# Reshaping a minibinder against cob(I)alamin adenosyltransferase

The binder covered two neighbouring surfaces of cob(I)alamin adenosyltransferase: the exposed edge of a β-strand near the C-terminus, and a helical face where small and hydrophobic residues lay among charged ones. This 69-residue minibinder paired a strand with that edge and laid two helices across the face. All structures and outcomes described here were computed, and none came from a binding experiment.

Target sequence: MTERKGMIQVFLGEGHVETSAAIGTAIRAAGYGLKVHIVFFGSASAEDITRSGTLNRLPGVVVDLVDSSDKFSLLDSDSTFLNAGGENFDVVVFDQVLSRGEQRISGERILELLKVDHGKTEIILTGNYANEKVIGVADLVTGCECEKC

Starting binder: MVSISEEGFKVTLYGKRLDEEELTRRLLQVVELMKAFKKLLDLIRFGPDPDDLLEKVKEIVERFKKRAS

Backbone model:
């Protein structure tokens, strides 16, 4: 019997609704007893610190905040995000890594990350824009719009 | 491709390797999770006690566990 590969999922939107969808999906997985890693990219506001601390108290959830100045070295250690303490995560969320324009993480680096053998691990990426190469490797793309945000 | 509009939200889902029934199922899950966690993220921004926030997250998780059982 052949083991199934984890899906690559992309959540696109503006105003944090795509983040809400992606985090909700990951927390649902944690509710089933799965191991979940959430990586927030961007500036560390007081709200981001509170959010990460709250989520990190949930069983099976590990949260990291990534300063934009560290993102290159972080992607060079892709296995770190897929494992913690020698155990593989079942779901990894890279929040706010998909951005328009000149980004601190390039689309090429994202594609390199996605080509690493991630086994059964589900990979979720969020942001406001993905180029056609990223869309092309994704198994599932969710677009989120909010008129009231 | 499947989509839904509800209460000012529009969610569109595209998928490879998934049939329309599975896409629809995932769409409904995404909408429900997005709505639940939007409220939670608003609570984070408006500053309730962190222990109260943790309890809200646990309630959401338990709700979704019961549906899957």
């Amino acid at each position: 019997m052949t083991e199934r590969k984890g899906m690559i999922q992309v959540f696109l939107g503006e105003g944090h609704v795509e983040t809400s969808a992606a985090i909700g999906t990951a927390i649902r997985a944690a509710g089933y007893g799965l191991k979940v890693h959430i990586v927030f990219f961007g500036s560390a506001s007081a709200e981001d610190i509170t959010r990460s601390g709250t989520l990190n108290r949930l069983p099976g959830v590990v949260v990291d905040l990534v300063d934009s100045s560290d993102k290159f070295s972080l992607l060079d250690s892709d296995s770190t995000f897929l494992n913690a303490g020698g155990e593989n995560f079942d779901v990894v969320v890279f929040d706010q890594v998909l951005s328009r324009g000149e980004q601190r993480i390039s689309g090429e680096r994202i594609l390199e990350l996605l080509k690493v053998d991630h086994g059964k691990t589900e990979i979720i990426l969020t942001g406001n824009y993905a180029n056609e190469k990223v869309i092309g490797v994704a198994d599932l793309v969710t677009g989120c719009e909010c008129e009231k945000c | 491709m499947v989509s839904i509009s509800e209460e000012g939200f529009k969610v569109t889902l595209y998928g490879k390797r998934l049939d329309e029934e599975e896409l629809t199922r995932r769409l409904l899950q995404v909408v429900e999770l997005m709505k639940a966690f939007k409220k939670l993220l608003d609570l984070i921004r408006f500053g309730p006690d962190p222990d109260d926030l943790l309890e809200k997250v646990k309630e959401i998780v338990e709700r979704f566990k019961k549906r899957a059982s």

Each variant was made from the working design, meaning the best binder up to that point, and was compared with it. All substitutions were in the binder.

## 1. Leu33→Arg and Leu41→Pro

Combining Leu33→Arg and Leu41→Pro, both in the first helix, was predicted to destabilize the complex. Leu33 had rested on the target's Gly24, Thr25 and Arg28, and Leu41 on its Ser20 and Arg51. The variant could not be placed reliably, so any cause is an inference. Arginine would bring positive charge beside target Arg28, while proline, which lacks a backbone NH, tends to break helices.

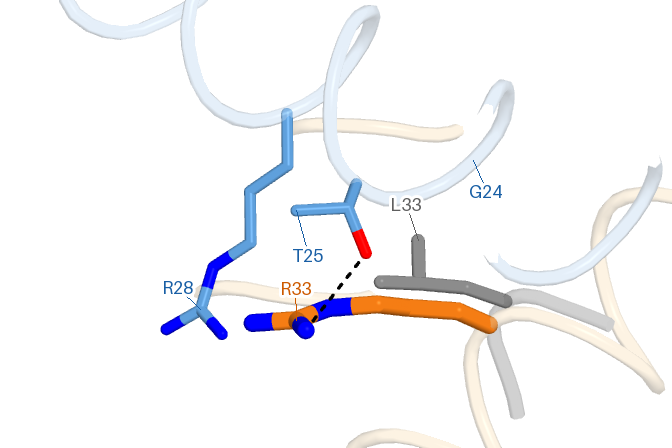
Leu33→Arg beside target Gly24, Thr25 and Arg28, with the old side chain gray, the new one orange and target residues blue. Here and below, any dashes link polar atoms that lie close in one sampled model; the discussion ignores those that don't recur across predictions.

## 2. Arg26→His, Leu54→Trp and Ala68→Val

The variant carrying Arg26→His, Leu54→Trp and Ala68→Val ranked lower. In the second helix, Leu54 had lain against target Thr54 and Arg57, and Ala68 against target Tyr32. Arg26, in the first helix, had only grazed the target. Tryptophan may have been too bulky for its site, but no trustworthy bound structure emerged to show which substitution mattered.

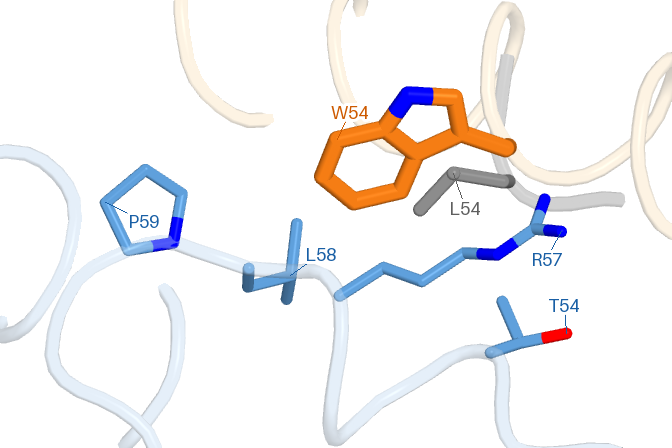
Leu54→Trp near target Thr54, Arg57, Leu58 and Pro59.

## 3. Phe9→Lys and Val11→Ile

Phe9→Lys with Val11→Ile left the ranking about the same. On the binder's pairing strand, Phe9 had contacted target Cys146, whereas lysine reached target Val17 and Cys144. The larger isoleucine at position 11 also met Cys144, but binder Met34 lost its hold on that residue. Contacts seemed to be redistributed without net benefit, and neither substitution was kept.

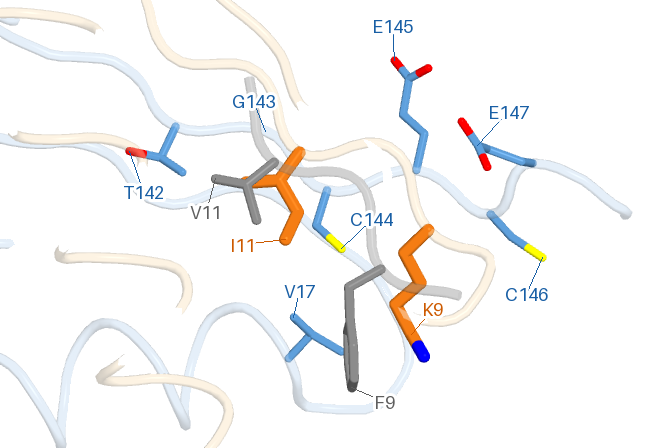
Phe9→Lys and Val11→Ile with target Val17 and the stretch from Thr142 to Glu147.

## 4. Arg26→Gln and Lys38→Met

With Arg26→Gln and Lys38→Met, the design ranked lower. Both first-helix residues had been peripheral: Arg26 brushed target Met7, Gln9 and Leu140, and Lys38 brushed target Ser20 and Cys149. Such faint contacts did not explain the result, and the variant's position on the target was uncertain.

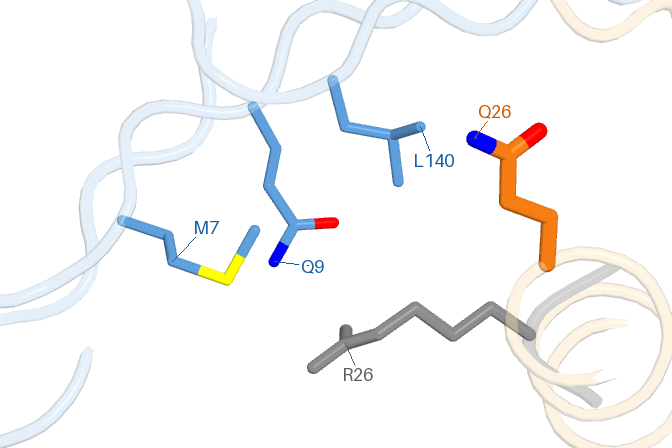
Arg26→Gln near target Met7, Gln9 and Leu140.

## 5. Gln29→Leu and Met34→Leu

Gln29→Leu and Met34→Leu together made little difference to predicted stability. Leu29 leaned on target Arg28 as glutamine had. Leu34 retained methionine's contacts with target Val17 and Ala21 and exchanged Cys144 for Ser20, suggesting that a similarly sized aliphatic side chain could cover this patch. The working design did not change.

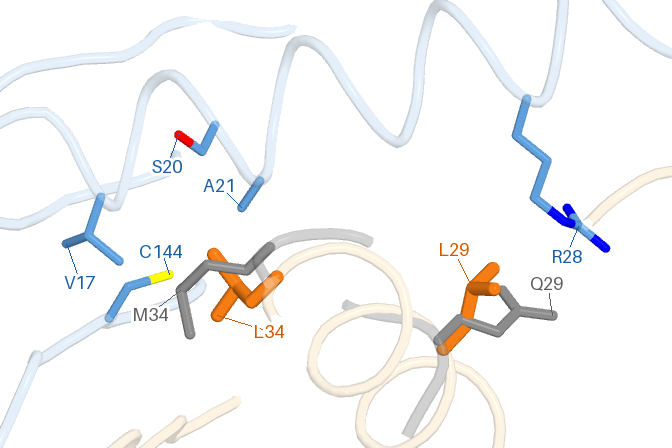
Met34→Leu and Gln29→Leu among target Val17, Ser20, Ala21, Arg28 and Cys144.

## 6. Gly15→Tyr and Ile44→Glu

The pair Gly15→Tyr and Ile44→Glu was predicted to destabilize the complex. Gly15 had skimmed target Asp139 and Leu140, and Ile44, late in the first helix, had pressed against target Arg51. Glutamate might seem a natural partner for that arginine, but no dependable binding arrangement was found. Losing a nonpolar contact could have been costly, as could replacing glycine with a large ring at the end of the strand.

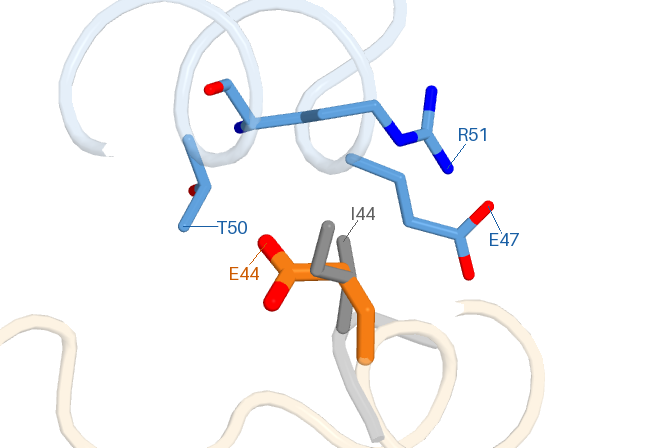
Ile44→Glu beside target Glu47, Thr50 and Arg51.

## 7. Leu13→Tyr, Arg26→Lys and Met34→Phe

Leu13→Tyr, Arg26→Lys and Met34→Phe produced a lower-ranking variant. Leu13 had sat against target Leu140 and Thr142, and Met34 against target Val17, Ala21 and Cys144. Rigid aromatic rings may have fitted these spaces poorly. However, the new contacts could not be established, and the change at peripheral Arg26 may also have contributed.

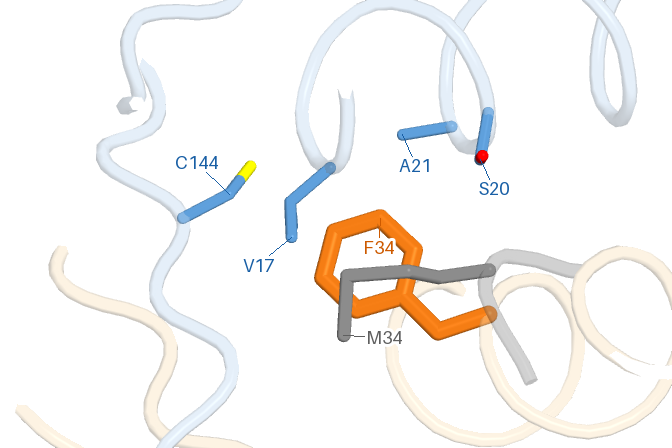
Met34→Phe with target Val17, Ser20, Ala21 and Cys144.

## 8. Tyr14→Lys, Ile44→Leu and Leu54→Lys

The ranking held roughly steady after Tyr14→Lys, Ile44→Leu and Leu54→Lys. Lys14 preserved both the packing and the backbone hydrogen bond with target Val141, illustrating how strand pairing can survive a very different side chain. Leu44 still met target Arg51. Lys54 put like charge near target Arg57, which lost its salt bridge to binder Asp51, while binder Phe37 and Phe64 gained contacts that perhaps compensated. These substitutions were set aside.

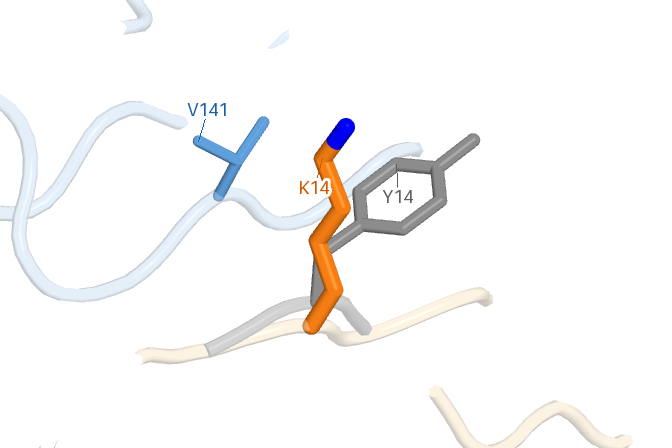
Tyr14→Lys next to target Val141.

## 9. Glu7→Asp and Lys16→Asn

Two loop substitutions, Glu7→Asp and Lys16→Asn, were predicted to be about neutral. Position 7 had no consistent target contact before or after. Asn16 gave up lysine's hydrogen bonds to the backbone of target Gly136 and Ala138 but retained the main-chain bond to target Asp139. The lost bonds may have been worth little, or were offset by a new one between binder Gly8 and target Lys148. The variant was not adopted.

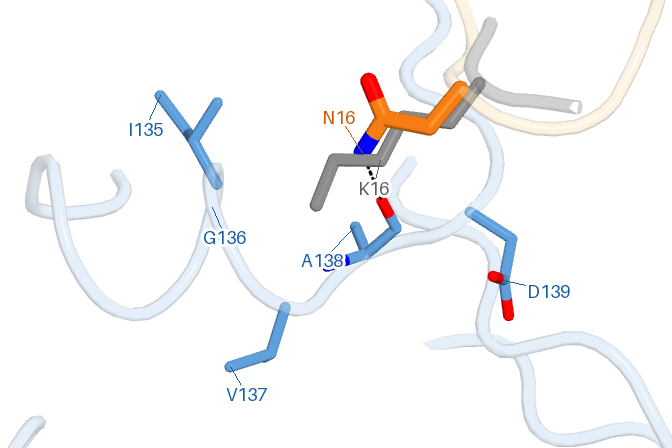
Lys16→Asn along target Ile135 to Asp139.

## 10. Gln29→Asp and Lys58→Arg

Introducing Gln29→Asp and Lys58→Arg scarcely moved the ranking. Asp29 stayed against target Arg28 and added a salt bridge to it, while position 58 lost its marginal contact with target Leu58. Charged groups must shed some water to pair, which may explain why the bridge brought no evident gain. The starting binder remained the working design.

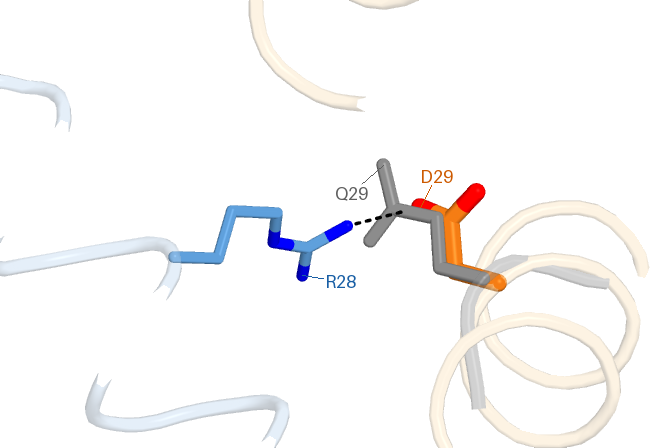
Gln29→Asp facing target Arg28.

## 11. Lys16→Val, Arg17→Asn and Arg45→Val

A less stable complex was predicted for Lys16→Val, Arg17→Asn and Arg45→Val. Lys16 had hydrogen-bonded to the target's backbone, Arg17 had formed a salt bridge with target Asp139, and Arg45 had lain against target Glu47. Removing three positive charges near acidic target residues plausibly spoiled the electrostatic match, although the modelled complex was too uncertain to confirm it.

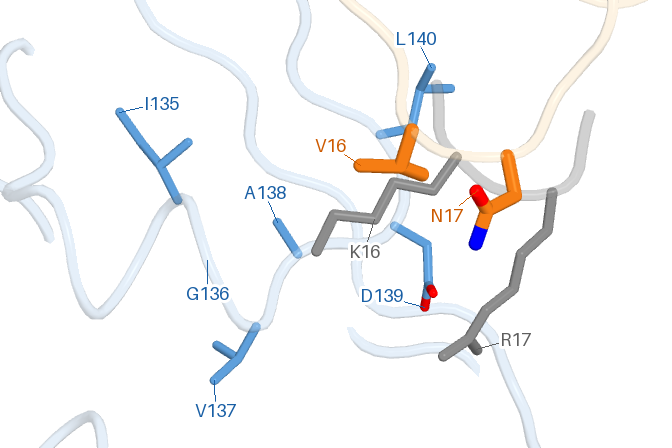
Lys16→Val and Arg17→Asn beside target Ile135 to Leu140.

## 12. Arg26→Asn and Gln29→Phe

Arg26→Asn combined with Gln29→Phe ranked lower. No reliable structure showed whether phenylalanine inherited glutamine's contact with target Arg28. Histidine, glutamine, lysine and now asparagine at position 26 had all appeared in lower-ranking variants. Arg26 may therefore have had a role beyond its slight target contacts, perhaps in the binder's own fold, but it was never changed alone.

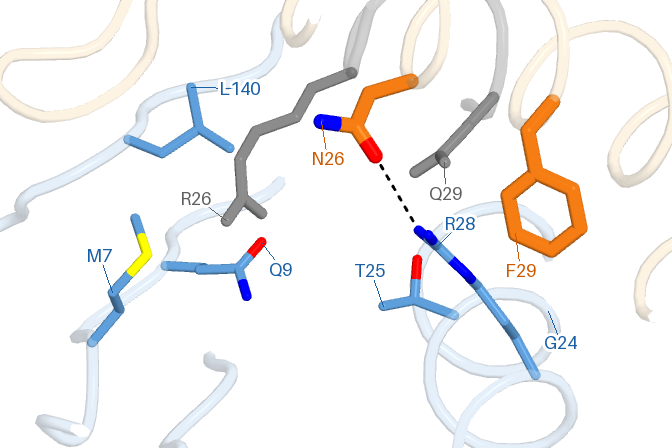
Gln29→Phe and Arg26→Asn with target Met7, Gln9, Gly24, Thr25, Arg28 and Leu140.

## 13. Lys10→Arg, Lys16→Asn and Leu41→Ile

Together, Lys10→Arg, Lys16→Asn and Leu41→Ile were predicted to destabilize the complex. Lys10 had paired with target Glu145, and Leu41 had contacted target Ser20 and Arg51; where their replacements sat was unclear. Because Lys16→Asn had been tolerated in variant 9, the other two were likelier causes. Isoleucine branches closer to the backbone than leucine and may have suited this helical site less well.

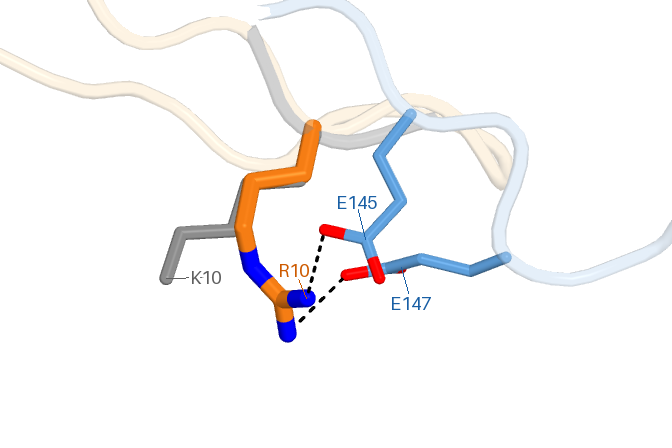
Lys10→Arg near target Glu145 and Glu147.

## 14. Arg17→Asn and Gln29→Tyr

The design bearing Arg17→Asn and Gln29→Tyr ranked lower. Neutral asparagine could not reproduce the salt bridge to target Asp139, and tyrosine put a ring where glutamine had met target Arg28. Arg17→Asn and an aromatic residue at position 29 had each featured in an earlier setback. Without a credible bound structure, either remained a possible cause.

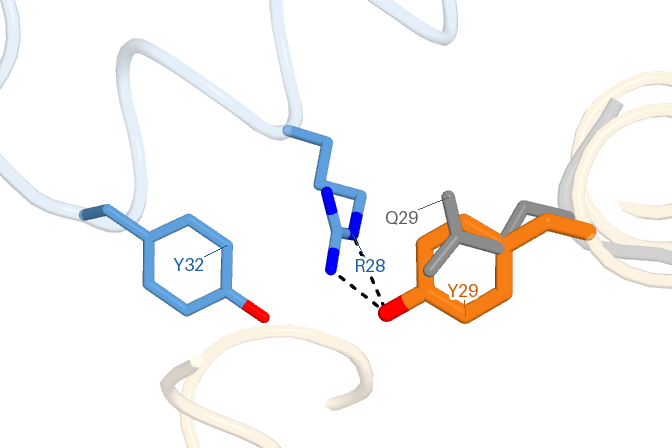
Gln29→Tyr beside target Arg28 and Tyr32.

## 15. Ile44→Met and Val61→Leu

Ile44→Met with Val61→Leu was predicted to stabilize the complex greatly. Where isoleucine had met target Arg51, the longer, unbranched methionine reached target Ile49, Ser52, Thr54 and Leu55. Leu61, in the second helix, maintained valine's contact with target Ile27. Binder Leu41 also gained target Ile23 and Ile49, although other contacts lapsed, including binder Ala68 with target Tyr32.

Fuller hydrophobic packing against the target's helices was a likely explanation, though neither substitution was tested alone. Both entered the new working design.

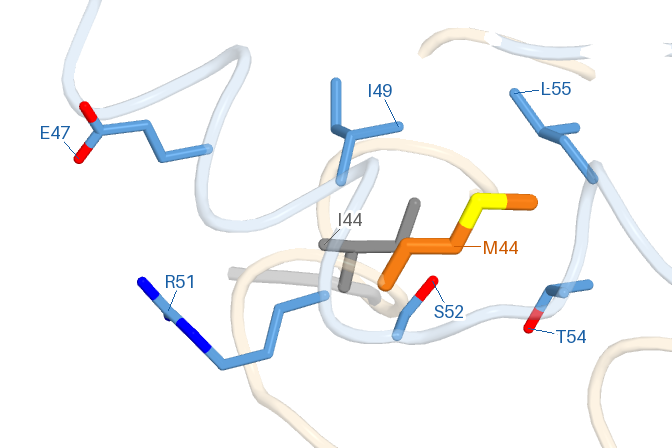
Ile44→Met among target Glu47, Ile49, Arg51, Ser52, Thr54 and Leu55.

## 16. Lys16→Asp, Leu41→Ala and Leu53→Ala

Against the updated working design, Lys16→Asp, Leu41→Ala and Leu53→Ala ranked lower. Leu41 had nestled among target Thr19, Ser20, Ile23 and Ile49, whereas alanine only just reached Ile49. Ala53 similarly withdrew from target Thr54. Asp16 lost the loop's hydrogen bonds and placed negative charge near target Asp139. Both thinner packing and repulsion could have contributed, and the variant was discarded.

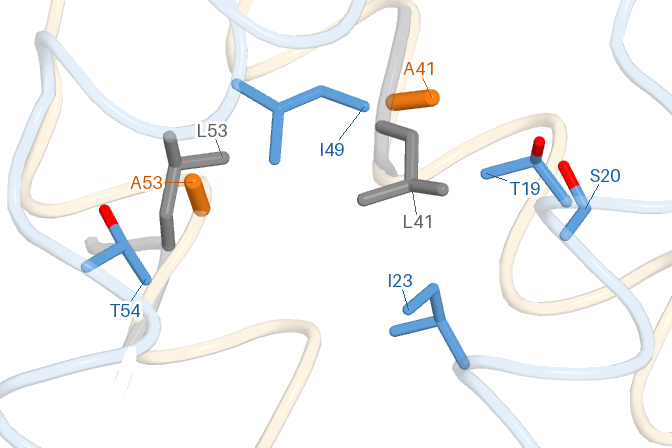
Leu41→Ala and Leu53→Ala with target Thr19, Ser20, Ile23, Ile49 and Thr54.

## 17. Phe9→Tyr, Leu13→Met and Leu54→Ile

With Phe9→Tyr, Leu13→Met and Leu54→Ile, the design ranked far higher. Tyr9 kept the contact with target Cys146 and extended to target Val17 and Cys149. Met13 still lay against target Leu140 and Thr142, and Ile54 against target Arg57 and Leu58. Binder Ser5 gained a hydrogen bond to target Glu147, while binder Arg17 lost its salt bridge to target Asp139.

Tyrosine's broader coverage may have helped, but so may a closer fit at the other two positions. All three substitutions were carried forward.

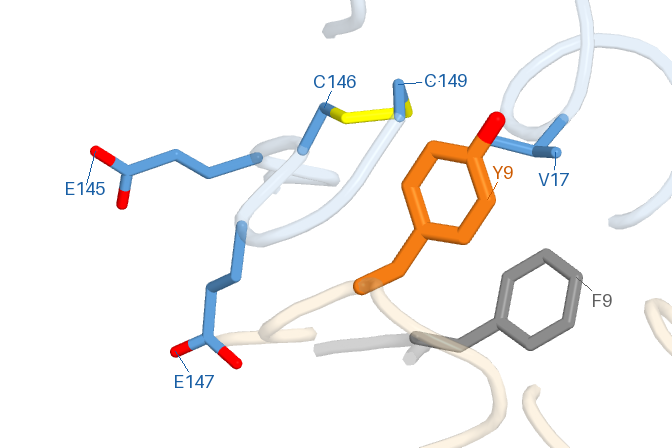
Phe9→Tyr near target Val17, Glu145, Cys146, Glu147 and Cys149.

## The resulting design

Variant 17 was the best overall and ranked far higher than the starting binder. It carried Phe9→Tyr, Leu13→Met, Ile44→Met, Leu54→Ile and Val61→Leu.

Final binder: MVSISEEGYKVTMYGKRLDEEELTRRLLQVVELMKAFKKLLDLMRFGPDPDDLIEKVKEILERFKKRAS

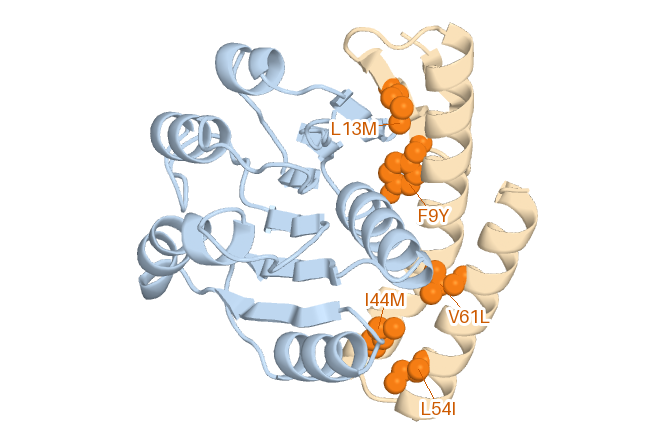
The final complex, with the target pale blue, the binder pale orange and side chains that differ from the start as orange spheres.

## What this target wanted from a binder

The predictions favored a binder whose backbone at positions 8, 10, 12, 14 and 16 paired with the target from Asp139 to Lys148. Between those hydrogen bonds, the best design placed tyrosine at 9 against target Val17, Cys146 and Cys149, and flexible methionine at 13 against target Leu140 and Thr142.

On the helical face, they favored hydrophobic side chains with enough reach. Binder Leu33, Met34, Phe37 and Leu61 covered the target helix from Val17 to Arg28, while binder Leu41, Met44, Ile54 and Val57 extended that cover to target Leu55 and Leu58. Binder Arg45 and Asp51 supplied opposite charges for target Asp48 and Arg57. Both large predicted gains came from groups of conservative substitutions, whereas a variant with an added salt bridge at position 29 brought none.

The warnings were less certain, because substitutions always came in combination. The predictions disfavored variants that replaced binder Leu41 or Arg26, put charge at 33 or 44, stripped positive charge from 17 or 45, or introduced aromatic rings at 13, 15, 29, 34 or 54.